# Tuning a minibinder against a deazaflavin-dependent oxidoreductase

The starting design is a 72-residue, four-helix minibinder. Its target is a deazaflavin-dependent oxidoreductase of the nitroreductase family, from Actinomycetes.

Target: MFGSPLVGVVNRLFVGLLGAPVLGRFARRGLTRIRYVGRRSGRTVETPVGYRRAGDEIVINVLAPDKKVWWRNFTGDGGPITLLDVDGGRAGYAVAHRDARGRVEVRVRLG

Starting design: QSLADLVKNPENRKLLDAIEDAIANSLEEEGLRNSPLAKAVYSGYEEIAKESGNHPHFVSLAEEFRDWMESQ

A model of the two together, with the target as the first chain:
């Protein structure tokens, strides 16, 4: 799923700088590949995202949203999404919202 | 082991972006955005950027994390 060259970067950020007690918190938050059909291209897209759980939903706060494309697919009424690495693969419906400060949050209702 | 070689692959760049988002989301949920822990993570990103020879992608990750950390 995720390549081994990145293990060193992740290890430095979580183990070397953050300490072992903090790793438990981050282990509950995940990385997943998402899969969706691009609104403009019609092509199936897969990309990794970082997420957290909030009740029955998956939540993604998107850092530097103007540099990222994927969340724009879910503005307005949103759209179908698959979370490939959540519970062995979960279908859902994603809606992106941008607040008055320009922050982007994507919420996924799991099906 | 070259960090610059790592980020020639766009899939690795996307994965690094996702990792940064995962870290920030975890810190936000715990109320730790502007905390000593967040500052330690930022220092880690700065260290990695310097090790990369200040490759633009790693510099951007550090700047994005700092901007998020300081935005409240």
């Amino acid at each position: 799923m995720f390549g081994s060259p990145l293990v060193g970067v992740v290890n430095r950020l979580f183990v070397g700088l953050l300490g072992a007690p903090v790793l438990g918190r981050f282990a509950r938050r995940g990385l997943t590949r998402i899969r969706y059909v691009g609104r403009r291209s019609g092509r199936t897209v897969e990309t990794p995202v970082g997420y957290r759980r909030a009740g029955d939903e998956i939540v993604i706060n998107v850092l530097a949203p103007d540099k990222k494309v994927w969340w724009r697919n879910f503005t307005g009424d949103g759209g179908p999404i698959t979370l490939l690495d959540v519970d062995g693969g979960r279908a859902g419906y994603a809606v992106a919202h941008r607040d008055a400060r320009g922050r982007v949050e994507v919420r996924v209702r799991l099906g | 082991q070259s960090l610059a070689d790592l980020v020639k692959n766009p899939e690795n760049r996307k994965l690094l972006d996702a990792i940064e988002d995962a870290i920030a989301n975890s810190l936000e949920e715990e109320g730790l955005r502007n905390s000593p822990l967040a500052k330690a993570v930022y220092s880690g990103y700065e260290e990695i950027a310097k090790e990369s020879g200040n490759h633009p992608h790693f510099v951007s990750l550090a700047e994005e994390f700092r901007d998020w950390m300081e935005s409240q």

The binder's helix 2 runs across the target's hydrophobic helices, its strands around P48 and N61, and the loop holding L63. Helix 3 lies against target L13 and L18, while helices 1 and 4 add flanking contacts.

All structures and binding changes here are computational predictions, unconfirmed by measurement. Each variant is built on and compared with the reference, the best design so far.

## E28D

Problem: What does shortening a helix 2 glutamate with E28D do?

Solution: It is predicted to diminish binding sharply. Binder E28 has no steady target partner, and the variant cannot be placed reliably, so contacts leave the loss unexplained.

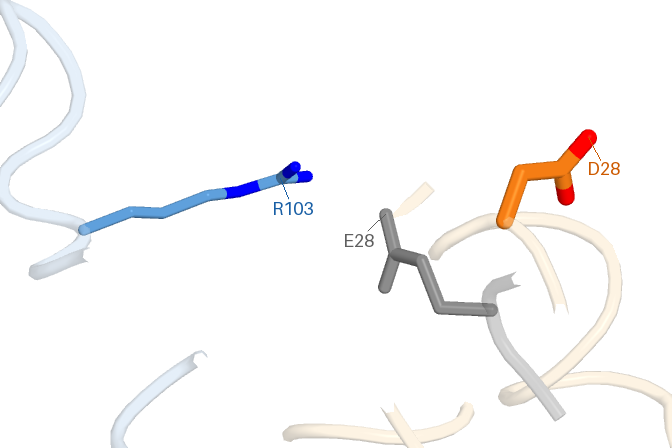
E28D overlaid on the reference pose near target R103, with the old side chain gray, the new one orange and target residues blue. Dashes in these pictures mark polar contacts in a single prediction; the text goes by what most predictions agree on, which may be fewer bonds.

## N25Q

Problem: How does N25Q, a longer amide in helix 2, fare?

Solution: Predicted binding diminishes. Binder N25 touches target R52 and hydrogen-bonds to the N61 backbone. The variant's placement is uncertain, but an extra methylene could spoil that bond's geometry.

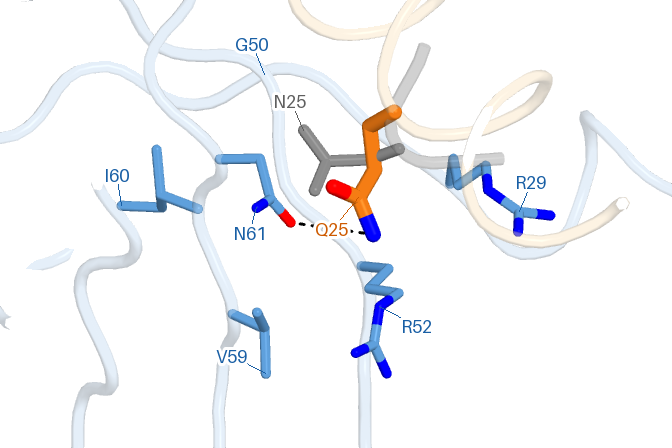
N25Q beside target R52, I60 and N61.

## V41I

Problem: What happens when V41I adds a carbon in helix 3?

Solution: The mutation is predicted to boost binding, and this variant becomes the reference. Valine contacts target L18, whereas isoleucine reaches V22 and F26, plausibly filling this hydrophobic patch better. Elsewhere, binder L3, D21 and E47 gain contacts, while E51 loses its salt bridge to target R12.

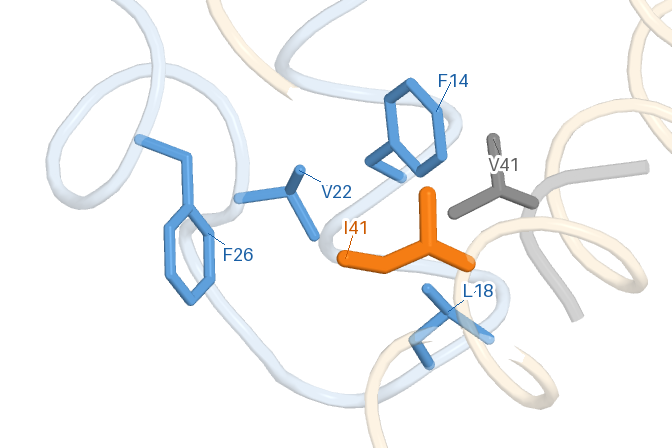
V41I among target F14, L18, V22 and F26.

## I48L

Problem: Does moving a side-chain branch with I48L matter in helix 3?

Solution: Predicted binding is essentially unchanged, so the reference stays. Leucine keeps isoleucine's contacts with target L13 and F14 and adds V10. Binder L3 and E47 lose theirs, perhaps offsetting that addition.

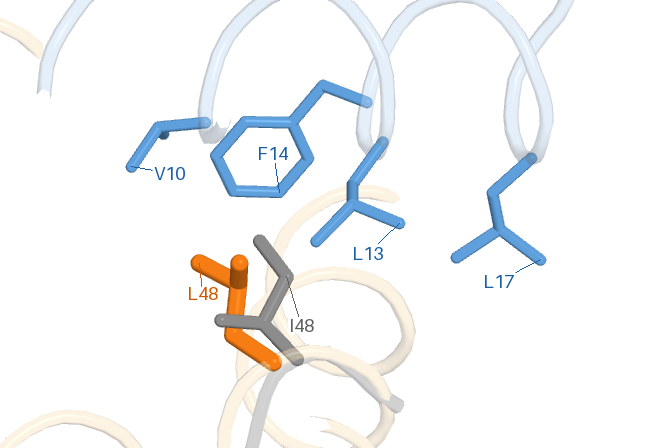
I48L with target V10, L13, F14 and L17.

## A22S

Problem: What comes of adding a hydroxyl to helix 2 with A22S?

Solution: Modelled binding diminishes steeply. Alanine nestles against target A27, G30 and L31; with serine, the binder shifts and this position meets target F26 instead. A snug, nonpolar site probably accommodates a hydroxyl poorly.

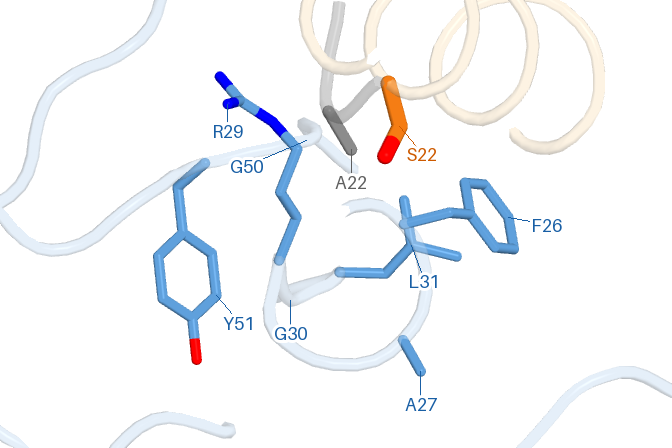
A22S near target F26, A27, G30 and L31.

## D17Y+S26F

Problem: How do two aromatic rings in helix 2, D17Y+S26F, perform?

Solution: Together they are predicted to diminish binding greatly. Position 17 still touches target K68, while position 26 extends its reach from target F26 to V22, R25 and R29. The binder shifts, separating its A22 from target L31. Bulk may displace the helix, though neither mutation can be singled out.

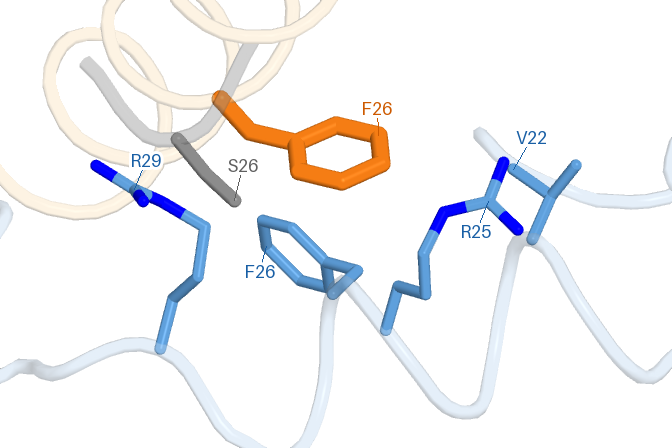
S26F beside target V22, R25, F26 and R29.

## A18I

Problem: What follows when A18I enlarges a helix 2 alanine?

Solution: Binding is predicted to diminish markedly. Alanine sits against target P48 and V49, and the variant finds no dependable docking position. There may be little room for a branched side chain against this strand.

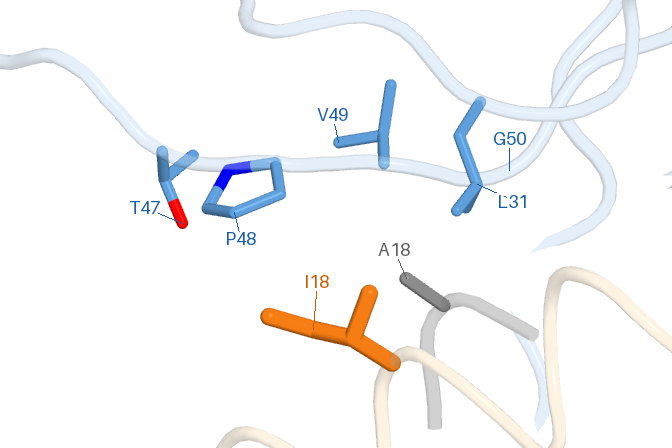
A18I near target L31, P48 and V49.

## I19V

Problem: What does trimming a carbon from helix 2 with I19V do?

Solution: It diminishes predicted binding. Isoleucine rests on target L31, which valine only grazes, and binder L3 loses its contact with target L13. The longer side chain seems to provide useful hydrophobic reach.

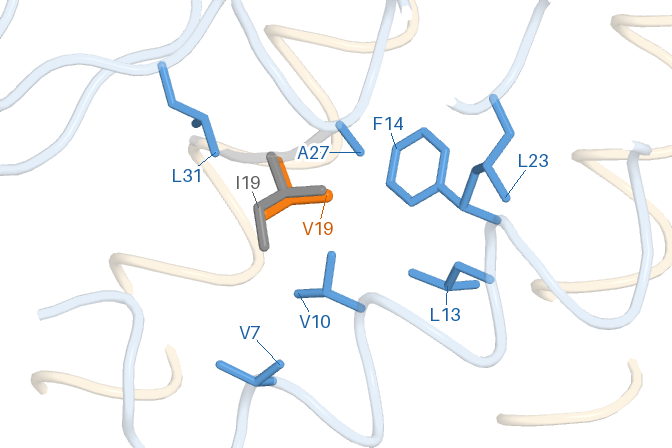
I19V among target V10, F14, L23 and L31.

## L37Y

Problem: How does helix 3 respond to L37Y?

Solution: The variant is predicted to diminish binding severely. Leucine contacts target F26, but the tyrosine variant has no trustworthy placement. The larger, rigid ring may be hard to fit here.

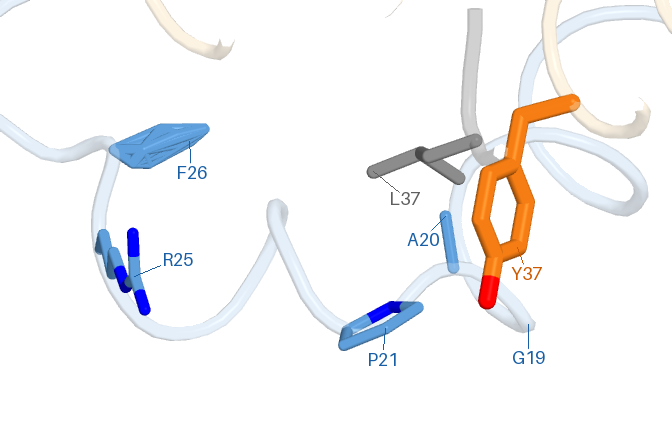
L37Y near target P21, R25 and F26.

## L6R+E30M

Problem: What if L6R+E30M adds a charge in helix 1 and removes one in helix 2?

Solution: Computed binding diminishes. Binder position 6 trades hydrophobic contacts with target L6 and V9 for contact with P5, including a backbone hydrogen bond. Methionine gives up binder E30's salt bridge to target R25 and finds no steady partner. Either loss could be responsible.

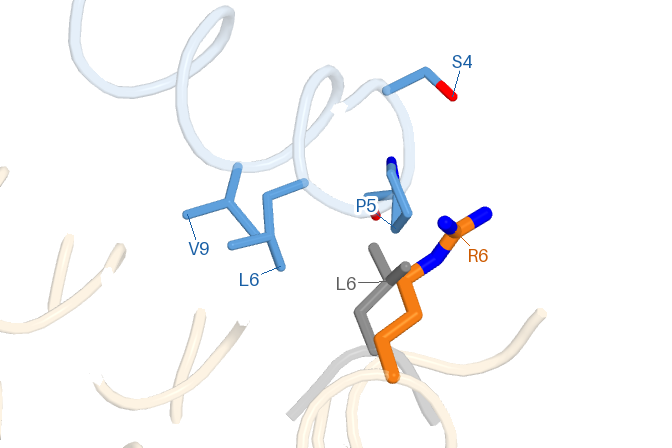
L6R beside target P5, L6 and V9.

## K14W+Q72D

Problem: What is the effect of K14W+Q72D, in helix 2 and at the C-terminus?

Solution: The pair is predicted to diminish binding substantially. Tryptophan, like lysine, touches target P48. The backbone of binder residue 72 keeps its hydrogen bond to target R101 but loses the one to R103. Other contacts rearrange too, leaving the cause unclear.

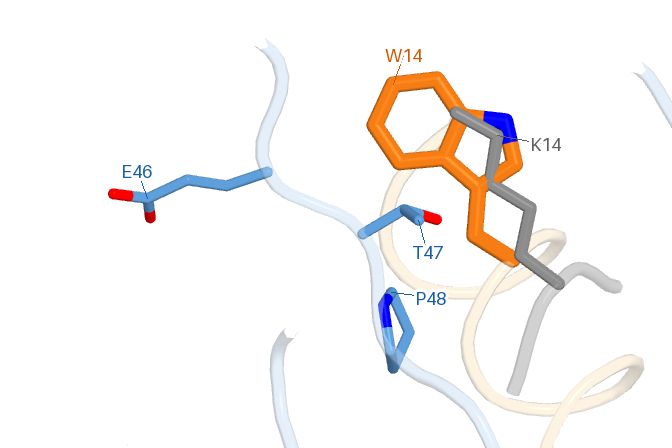
K14W with target E46, T47 and P48.

## E29K+E51K

Problem: What does reversing charges in helices 2 and 3 with E29K+E51K do?

Solution: It is predicted to boost binding, and both mutations join the reference. Binder E29 only skims target R52 and R53, and binder E51 skims target L13. The lysines settle against R52 and L13 respectively, and binder I19 gains target L23. Since lysine and arginine are both positive, packing by the long side chains is a likelier explanation than attraction, though each mutation's share is unknown.

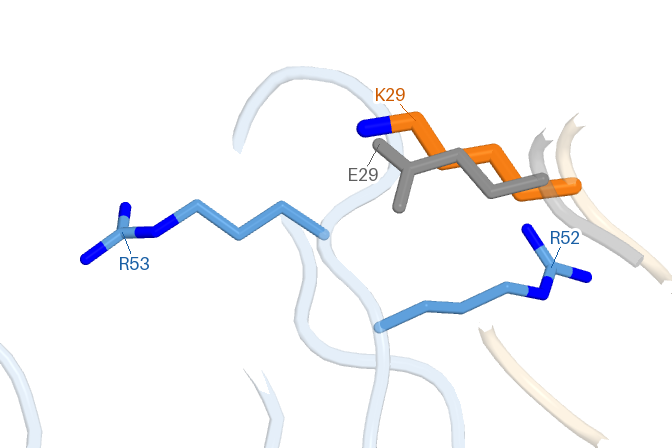
E29K beside target R52 and R53.

## Y45K

Problem: How does Y45K, a lysine in helix 3, fare?

Solution: Predicted binding diminishes dramatically. Tyrosine lies against target F14, whereas the variant cannot be docked with confidence. A flexible, charged chain is probably a poor substitute for that aromatic contact.

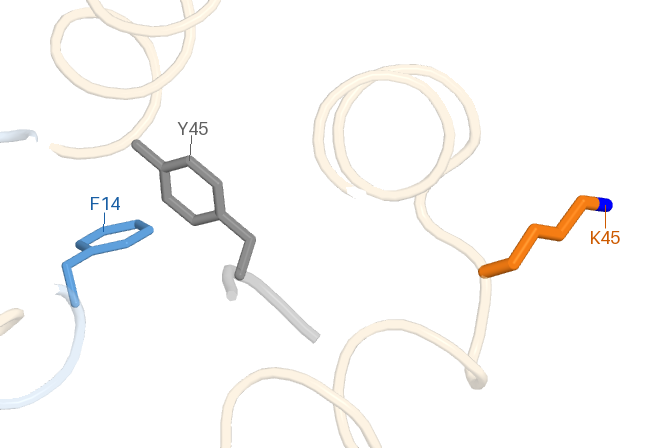
Y45K overlaid on the reference pose near target F14.

## D17G

Problem: What happens when D17G removes a helix 2 side chain?

Solution: Modelled binding gets a boost, making this the new reference. Aspartate contacts target K68, which glycine hardly reaches, while binder N25 gains a hydrogen bond to target R52. Glycine usually destabilizes helices, so the benefit may be indirect, through a subtle reseating.

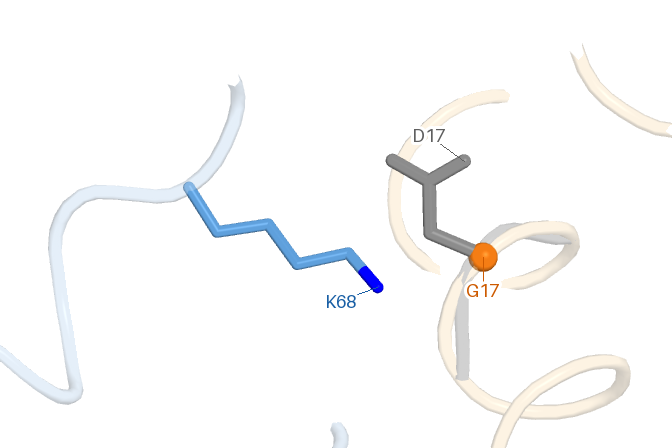
D17G near target K68.

## A24T+I48F

Problem: What do larger side chains in helices 2 and 3, A24T+I48F, bring?

Solution: Predicted binding stays about level, and the reference is kept. Threonine retains alanine's contact with target L63, and phenylalanine adds target V10 to L13 and F14. Losses elsewhere, including binder N25's hydrogen bond to target R52, may cancel any gain.

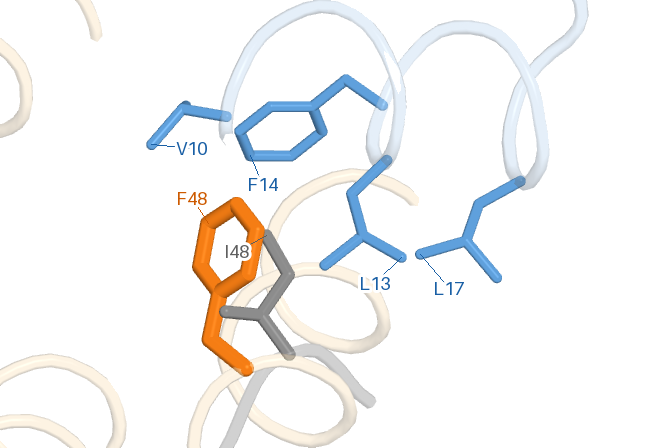
I48F among target V10, L13, F14 and L17.

## A24F

Problem: How does a phenyl ring in helix 2, A24F, perform?

Solution: It is predicted to diminish binding. The ring adds target N61 to alanine's L63 contact, but binder D21 loses its packing against L63, and binder N25 its hydrogen bond to target R52. The ring may crowd these neighbors.

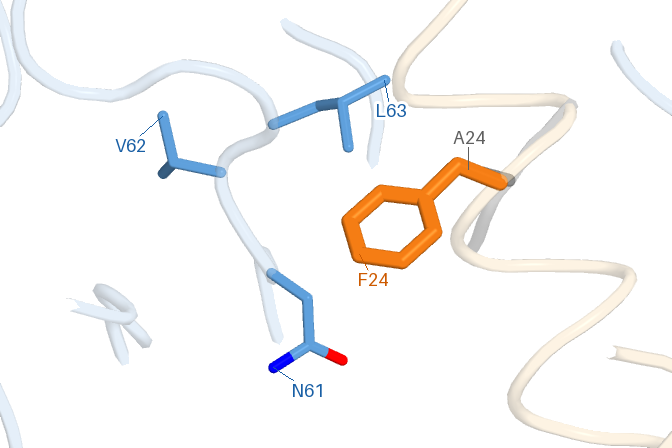
A24F beside target N61, V62 and L63.

## K14L+L37E+G44A

Problem: What results from K14L+L37E+G44A, spanning helices 2 and 3?

Solution: The trio is predicted to boost binding and is carried forward. Leucine preserves lysine's contact with target P48, while glutamate at 37 lets go of target F26. Alanine at 44 presses against target F14, L17 and L18, which glycine merely brushes, and binder I23 and I48 gain contacts on that patch. The added methyl is a plausible contributor, but no variant isolates it.

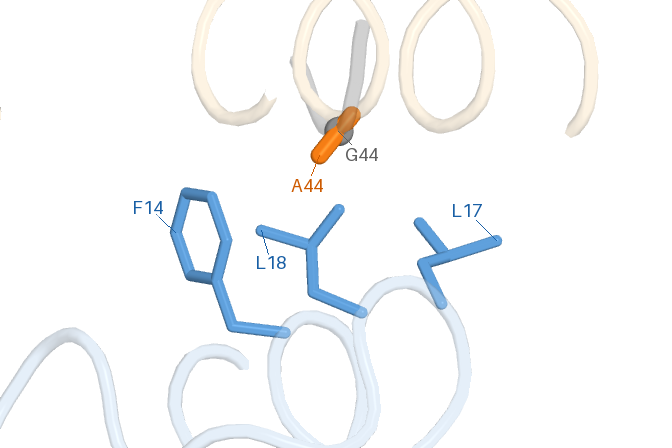
G44A with target F14, L17 and L18.

## The final design

The best design is K14L+D17G+E29K+L37E+V41I+G44A+E51K. Its interface is modelled with confidence, and it is predicted to bind far better than the start.

Final sequence: QSLADLVKNPENRLLLGAIEDAIANSLEKEGLRNSPEAKAIYSAYEEIAKKSGNHPHFVSLAEEFRDWMESQ

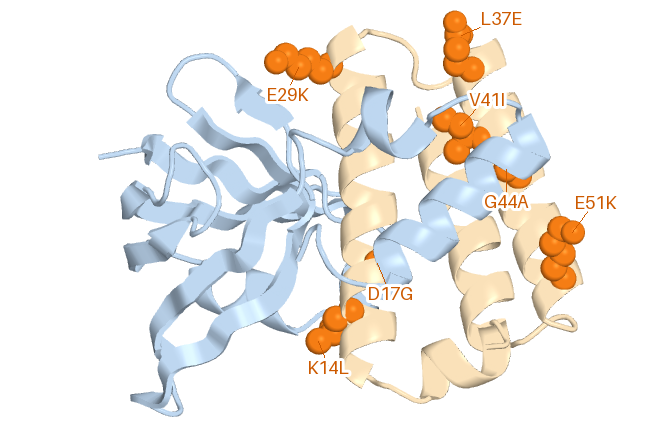
The final complex, with the target pale blue, the binder pale orange and side chains that differ from the start as orange spheres.

## What this target wants

The predictions favor a closely fitted helix 2. That means small alanines at binder positions 18 and 22, isoleucine at 19 to reach target L31, and asparagine at 25 to hydrogen-bond with target N61 and R52. Binder D21 bonds to target L63's backbone and K68, though no variant tests it. Glycine is preferred to aspartate at 17, and lysines at 29 and 51 help as a pair.

On helix 3, they favor hydrophobic cover for the target's helices: isoleucine at 41, tyrosine over lysine at 45, and possibly alanine at 44. Position 48 accepts isoleucine or leucine about equally.

The changes to avoid, by these predictions, are bulk at binder positions 18 and 24, a hydroxyl at 22, tyrosine at 37, a longer amide at 25 and shorter side chains at 19 and 28. Added contacts can be a poor trade when they disturb the seating of helix 2.